The target is a MIP18 family-like domain-containing protein from the Patescibacteria group.

Target sequence: MMTKQQVWDKLRKVIDPELKINIVDLGLVYKVTVGKKIHILMTLTSPGCPLAGMFEALVKHALKQLPRIDVDRDVQIELTFDPPWTSDMMSEAAKAELGF

Starting nanobody, numbered sequentially along the chain: QVQLVESGGGLVQAGGSLRLSCAASGRTSGIIAEGWFRQAPGKEREFVAAIFWSDGDPYYADSVKGRFTISRDNAKNTVYLQMNSLKPEDTAVYYCAALAQDIDNTGNPRAYAYWGQGTQVTVSS

Folding the sequences together gives this model.
């Protein structure tokens, strides 16, 4: 029922509270896999940030808007820093917004 | 601006309970989620729990699931963290946080984070 594109569209609504740009345009979402579970491989702009759990909550809440989903059962969020995030991973629009 | 004031911290024996409160004041109409973080000495601040304004759904860190409950009293503009079965490793400064969102002049959503000053929780063995 759910498509990869529907997941990406919901992730674009998740805004980084410090940079104020959505996490997809920031390049924080490395991979989305849709199978029995939705698997999201993502990063943060720096390791050890307390926002890790906040981003997981924001992502799960955004995906709760998908029909017939149980985000605790059906969504797996994996946080990685390999490769580490760099500003080159941002979209051109996000780079322009932040002055890169 | 949003101001957040935590209360309810203190010293408690292992196995005991505490309830933290976070009162929000100021321009609270844009808040979409509220939550709790904690920081033990020498460690990084970590997520504990969050609750979303729109549907009241809670989200918990794995380390506190089943022991902690987050709730919100809309009339009092206050978020609570009920902490049960406390362990020495729960010892930390607990911070309330709020996420607010608005729409910029191009129609794009923006989010803001506000933090409280923190309240100490000490769990003795």
């Amino acid at each position: 029922m759910m498509t990869k594109q529907q997941v990406w569209d919901k992730l674009r609504k998740v805004i980084d509270p410090e940079l104020k740009i959505n996490i997809v345009d920031l390049g924080l979402v490395y991979k989305v896999t849709v199978g029995k579970k939705i698997h999201i491989l993502m990063t943060l702009t720096s390791p050890g940030c307390p926002l890790a759990g906040m981003f997981e909550a924001l992502v799960k809440h955004a995906l709760k808007q998908l029909p017939r989903i149980d985000v605790d059962r059906d969504v797996q969020i994996e946080l990685t820093f390999d490769p580490p995030w760099t500003s080159d991973m941002m979209s051109e629009a996000a780079k322009a917004e932040l002055g890169f | 601006q949003v101001q957040l004031v935590e209360s309810g911290g203190g010293l408690v024996q292992a196995g005991g309970s505490l309830r933290l409160s976070c009162a929000a004041s100021g321009r609270t109409s844009g808040i979409i989620a509220e939550g709790w973080f904690r920081q033990a000495p020498g460690k990084e601040r970590e997520f504990v729990a969050a609750i979303f304004w729109s549907d009241g759904d809670p989200y918990y860190a794995d380390s506190v699931k089943g022991r902690f409950t987050i709730s919100r009293d809309n009339a009092k503009n206050t978020v609570y963290l009920q902490m049960n079965s406390l362990k020495p490793e729960d010892t930390a400064v607990y911070y309330c946080a709020a996420l607010a969102q608005d729409i910029d002049n191009t129609g794009n959503p923006r989010a803001y984070a506000y933090w409280g000053q923190g309240t100490q929780v000490t769990v003795s063995s």

All structures and binding outcomes here are computed predictions, not measurements.

## Step 1: F52W, L99I

In the starting nanobody, Phe52 of CDR2 rests against the target's Ala57, Leu58 and His61, while Leu99 of CDR3 meets target Pro17, Met54 and Leu58. The variant should bind less tightly than the starting design, which remains the current lead.

Trp52 keeps its neighbors and adds a hydrogen bond to His61, but Ile99 reaches only Pro17. Lost hydrophobic packing may outweigh the new bond, though neither change is tested alone.

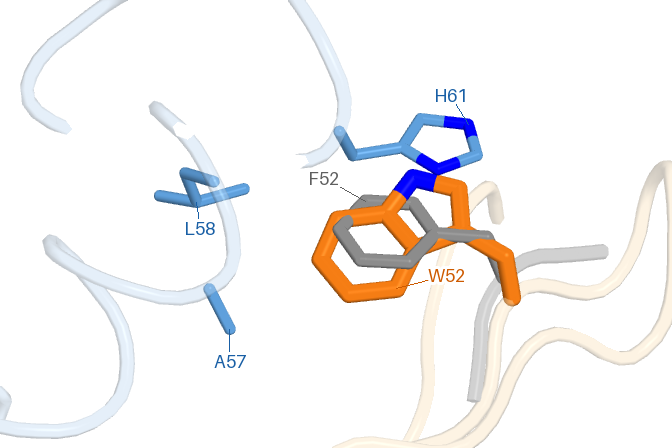
F52W beside target Ala57, Leu58 and His61, with the old side chain gray, the new one orange and target residues blue. Throughout, dashed lines are the polar contacts of just the one model drawn; a bond that most other predictions lack is treated as absent in the text.

## Step 2: S54V, Y59L

The binder's Ser54 grazes target His61, and its Tyr59 lies against Ala57, Lys60 and His61. Honestly, this mutant looks like a large setback for predicted binding.

No reliable pose emerges. Leucine may be too small to replace the tyrosine ring, but valine could share the blame.

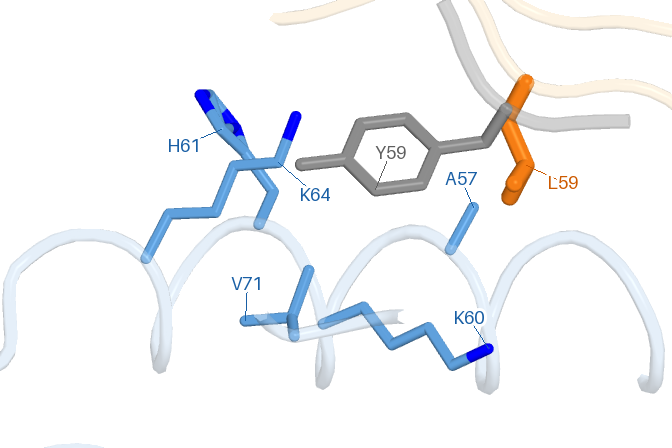
Y59L with target Ala57, Lys60, His61, Lys64 and Val71.

## Step 3: F52L, R110F

Binder Phe52 spans target Ala57, Leu58 and His61, and binder Arg110 leans on target Lys20. Introduced into the current lead, these changes produce a predicted loss in binding.

Leu52 holds only His61, and Phe110 merely brushes Ile15 and Lys20. Nearby, binder Asp57 and Tyr59 also lose some packing, suggesting that CDR2 sits less snugly.

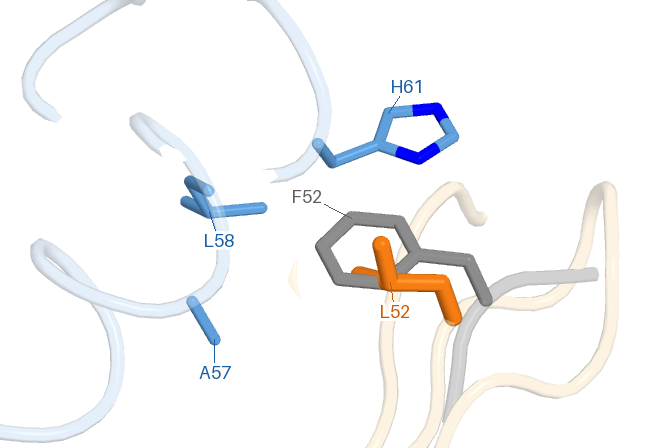
F52L with target Ala57, Leu58 and His61.

## Step 4: D57S, Y112T

The nanobody's Asp57 forms a salt bridge with target Lys64, and its Tyr112 contacts target Lys20. In the variant, the modelled interaction is about as strong as in the current lead, so neither change is kept.

Ser57 hydrogen-bonds to Lys64. Thr112 scarcely reaches Lys20, and binder Arg110 slips off that lysine, but the backbone of binder Ala111 gains a hydrogen bond to it. The new polar contacts may offset the losses.

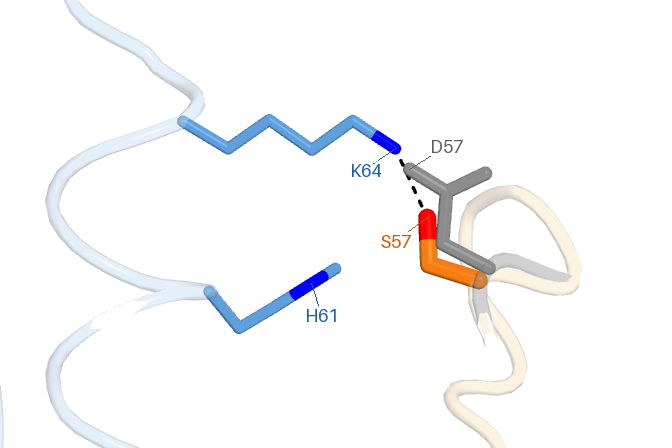
D57S with target His61 and Lys64.

## Step 5: F52M, D55N, Y112S

Alongside binder Phe52 on the target helix, Asp55 hydrogen-bonds to target His61, while binder Tyr112 rests on Lys20. This variant should bind about as well as the current lead, which stays in place.

Met52 preserves the packing on Ala57, Leu58 and His61, so a flexible hydrophobic chain can apparently stand in for the ring. Asn55 and Ser112 make only faint contacts, while binder Tyr59 picks up a hydrogen bond to His61.

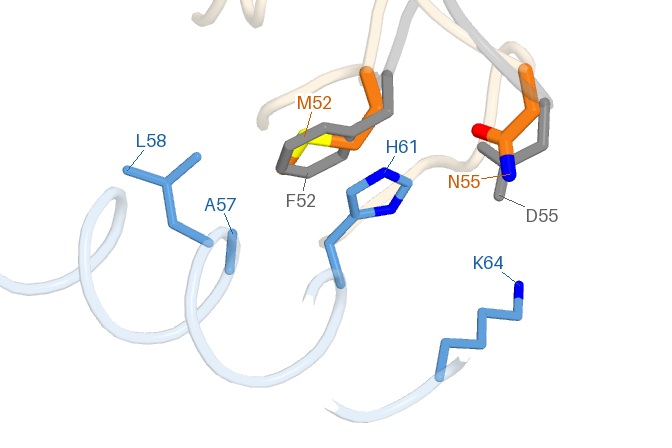
F52M and D55N with target Ala57, Leu58, His61 and Lys64.

## Step 6: F52Q, Y112I, A113Y

Binder Phe52 covers target Ala57, Leu58 and His61, Tyr112 meets Lys20, and Ala113 lightly touches Pro17. The predictions make this mutant look like a major loss.

Its position on the target is uncertain. A polar glutamine plausibly suits Ala57 and Leu58 poorly, but either CDR3 change could also contribute.

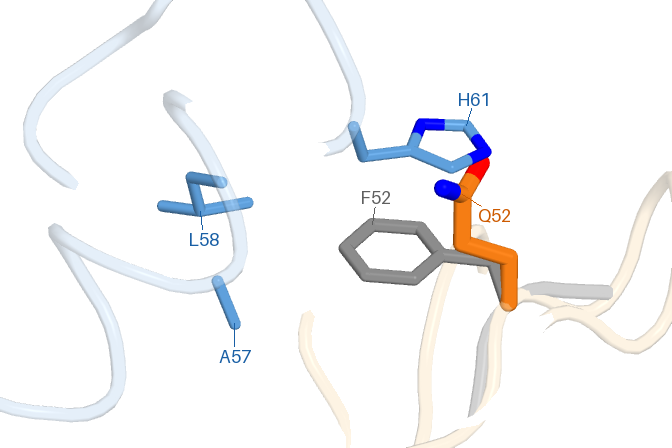
F52Q, laid onto the earlier design's pose, with target Ala57, Leu58 and His61.

## Step 7: A50M, F52Y, A111M

The binder's Ala50 skims target Ala57 beside Phe52, and its Ala111 sits against target Ile15 and Pro17. Together, the changes lower predicted binding relative to the current lead.

Met50 reaches Met54, Ala57 and Leu58, while Tyr52 retains only His61. The larger residue at 50 may crowd the ring out. Met111 finds no new partners.

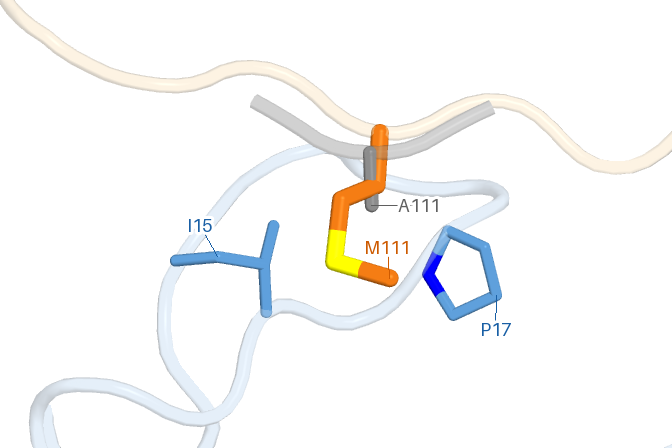
A111M with target Ile15 and Pro17.

## Step 8: F52H, Y112I

Binder Phe52 again starts on target Ala57, Leu58 and His61, and Tyr112 on Lys20. In this variant, the predicted association is far weaker than in the current lead.

The complex has no dependable pose. As in step 6, a more polar residue at 52 accompanies Y112I, so their effects cannot be separated.

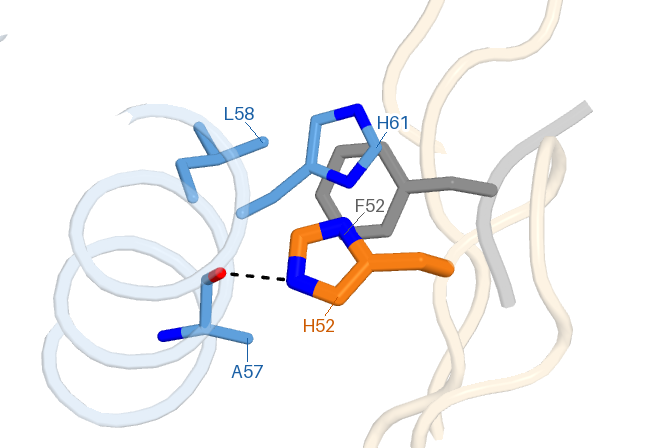
F52H with target Ala57, Leu58 and His61.

## Step 9: L99I, N108R, R110I

In CDR3, Leu99 touches target Pro17, Met54 and Leu58, Asn108 has no steady partner, and Arg110 lies on target Lys20. The variant should bind more tightly, and it becomes the current lead with all three changes.

Arg108 forms a salt bridge with Glu97 and a hydrogen bond to the Lys20 backbone. Ile110 keeps the Lys20 contact without placing a positive charge beside it. These gains probably outweigh Ile99 losing Leu58 and framework Phe37 and Arg45 losing target Pro50.

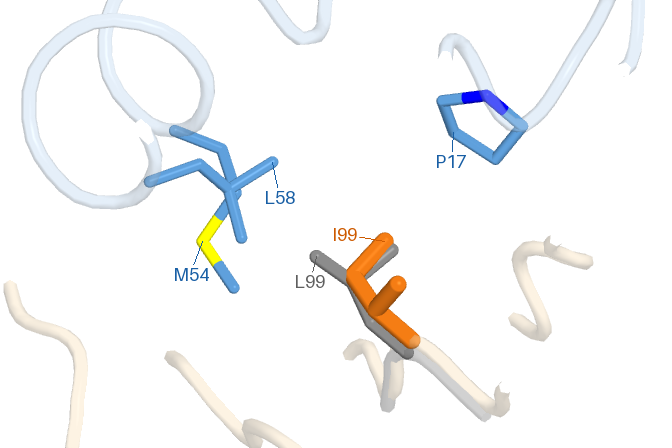
L99I with target Pro17, Met54 and Leu58.

## Step 10: A33I, D55E, I99D

Binder Ala33 grazes target Met54, Asp55 hydrogen-bonds to His61, and Ile99 packs against Pro17 and Met54. In predicted binding, this mutant looks like a long way backward.

Ile33 reaches Met54 and Glu55 keeps the hydrogen bond, but binder Asp99, Phe47 and Ala50 all lose their packing on Met54. Putting a charge against this hydrophobic patch is the likeliest cost.

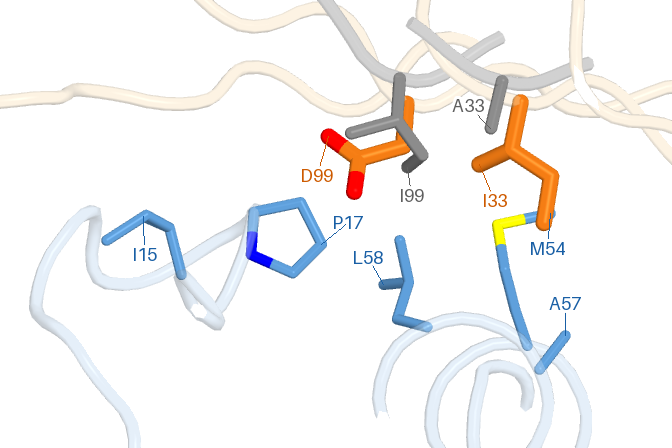
I99D and A33I with target Ile15, Pro17, Met54, Ala57 and Leu58.

## Step 11: E34D, I99D, P109Y

The nanobody's Glu34 just reaches target Met54, Ile99 covers Pro17 and Met54, and Pro109 rests on Ile15. Placed in the current lead, the changes produce a steep drop in computed binding.

Asp34 has no stable contact and Asp99 only brushes the patch. Tyr109 keeps Ile15, but binder Arg108 loses its hydrogen bond to Lys20. Both I99D variants fare badly, supporting a preference for nonpolar chemistry there.

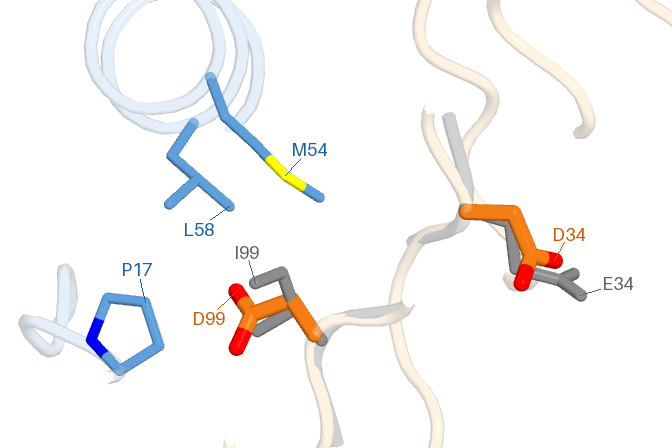
I99D and E34D with target Pro17, Met54 and Leu58.

## Step 12: Y59W, D104G, P109F

Binder Tyr59 contacts target Ala57, Lys60 and His61, Asp104 sits near the like-charged Glu97, and Pro109 touches Ile15. The variant's modelled grip is much weaker than the current lead's.

Trp59 trades His61 for Val71, and Phe109 hardly meets Ile15. Gly104 removes a possible repulsion, but introducing glycine while removing proline may leave CDR3 too flexible.

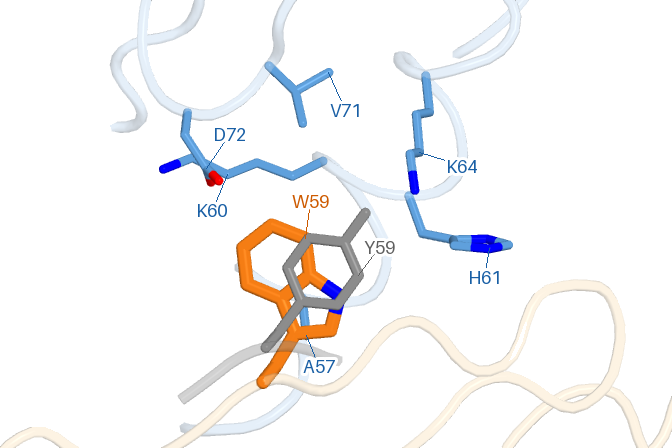
Y59W with target Ala57, Lys60, His61, Lys64, Val71 and Asp72.

## Step 13: D55E, R108F, P109H

Binder Asp55 hydrogen-bonds to target His61, Arg108 engages Glu97 and the Lys20 backbone, and Pro109 lies against Ile15. This variant should bind less tightly than the current lead.

Phe108 packs against Ile21 and Glu97 but cannot supply arginine's salt bridge or hydrogen bond, a likely source of the loss. Glu55 and His109 also make only glancing contacts.

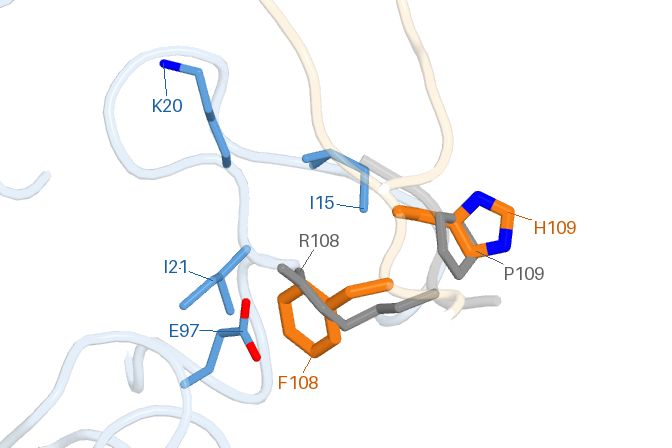
R108F and P109H with target Ile15, Lys20, Ile21 and Glu97.

## Step 14: A50P, D55T

In the current lead, Ala50 touches target Met54 and Asp55 hydrogen-bonds to His61. Frankly, the mutant looks far worse in the predictions.

Pro50 still meets Met54, while Thr55 has no lasting partner. Contacts alone hardly explain so large a drop, though proline may distort the strand leading into CDR2.

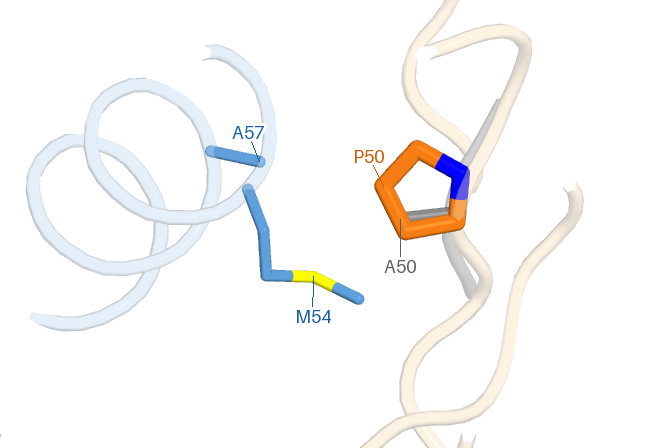
A50P with target Met54 and Ala57.

## Step 15: I32H, D57S

Binder Ile32, in CDR1, has no steady target contact, and Asp57 pairs with target Lys64. Introduced into the current lead, the changes produce a predicted gain in binding, and both are carried forward.

His32 lightly touches Leu58 and His61, and Ser57 hydrogen-bonds to Lys64. In this design, binder Asp55 forms a salt bridge with Lys64 and Ser54 hydrogen-bonds to His61, so a rearranged polar network may explain the gain. D57S was also part of the neutral step 4, so it cannot take the credit alone.

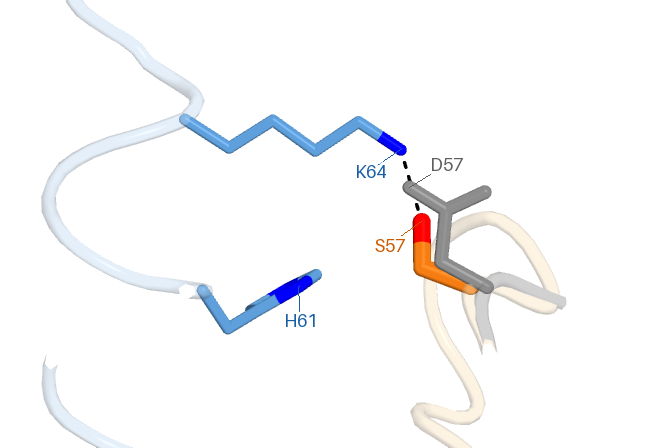
D57S with target His61 and Lys64.

## Step 16: S57Q, Y59E

The binder's Ser57 hydrogen-bonds to target Lys64, and its Tyr59 spans Ala57, Lys60 and His61. In the variant, the interaction is expected to be weaker than in the current lead.

Gln57 only grazes His61 and Lys64. Glu59 gains a salt bridge to Lys64 but leaves His61 and approaches the negative Asp72, while binder Ser54 loses its hydrogen bond. One new charge pair seemingly cannot repay these costs.

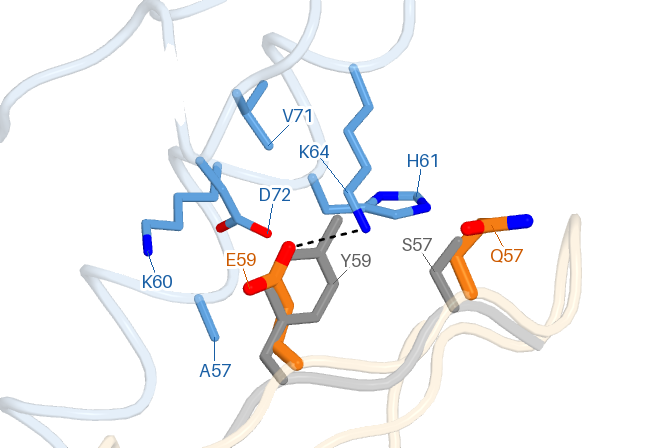
Y59E and S57Q with target Ala57, Lys60, His61, Lys64, Val71 and Asp72.

## Step 17: R108D, A113W

Binder Arg108 holds target Glu97 and the Lys20 backbone, while Ala113 sits against Pro17. The variant should bind far less tightly than the current lead.

Trp113 extends to Leu51 and Met54, but Asp108 gives up both polar links and sets a negative charge beside Glu97. The charge reversal probably overwhelms any benefit from added packing.

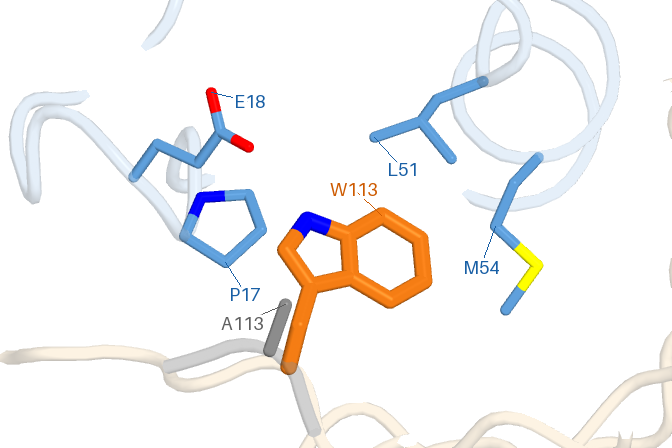
A113W with target Pro17, Glu18, Leu51 and Met54.

## What the predictions favor

The best design is the lead from step 15, carrying I32H, D57S, L99I, N108R and R110I. It has a confidently modelled interface and is predicted to bind far better than the starting nanobody.

Final sequence: QVQLVESGGGLVQAGGSLRLSCAASGRTSGIHAEGWFRQAPGKEREFVAAIFWSDGSPYYADSVKGRFTISRDNAKNTVYLQMNSLKPEDTAVYYCAAIAQDIDNTGRPIAYAYWGQGTQVTVSS

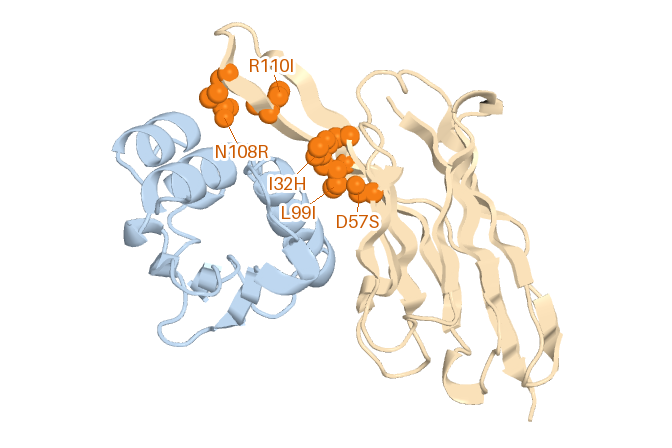
The final complex, with the target pale blue, the binder pale orange and side chains that differ from the start as orange spheres.

The predictions favor nonpolar cover for the target's Pro17, Leu51 and Met54, supplied by binder Ile99, Ala50, Ala113 and framework Phe37, Phe47 and Trp115. Along the target helix from Ala57 to His61, they favor Tyr59 and phenylalanine at 52, where methionine appears tolerable. Short polar side chains at binder positions 54, 55 and 57 suit His61 and Lys64.

In CDR3, they favor arginine at 108 to engage target Glu97 and the Lys20 backbone, with Pro109 retained and Ile110 against Lys20. They disfavor variants with aspartate at 99 or 108, glutamine or histidine at 52, proline at 50, or a replacement for Tyr59. Because every change was tested in combination, these single-position preferences remain inferences.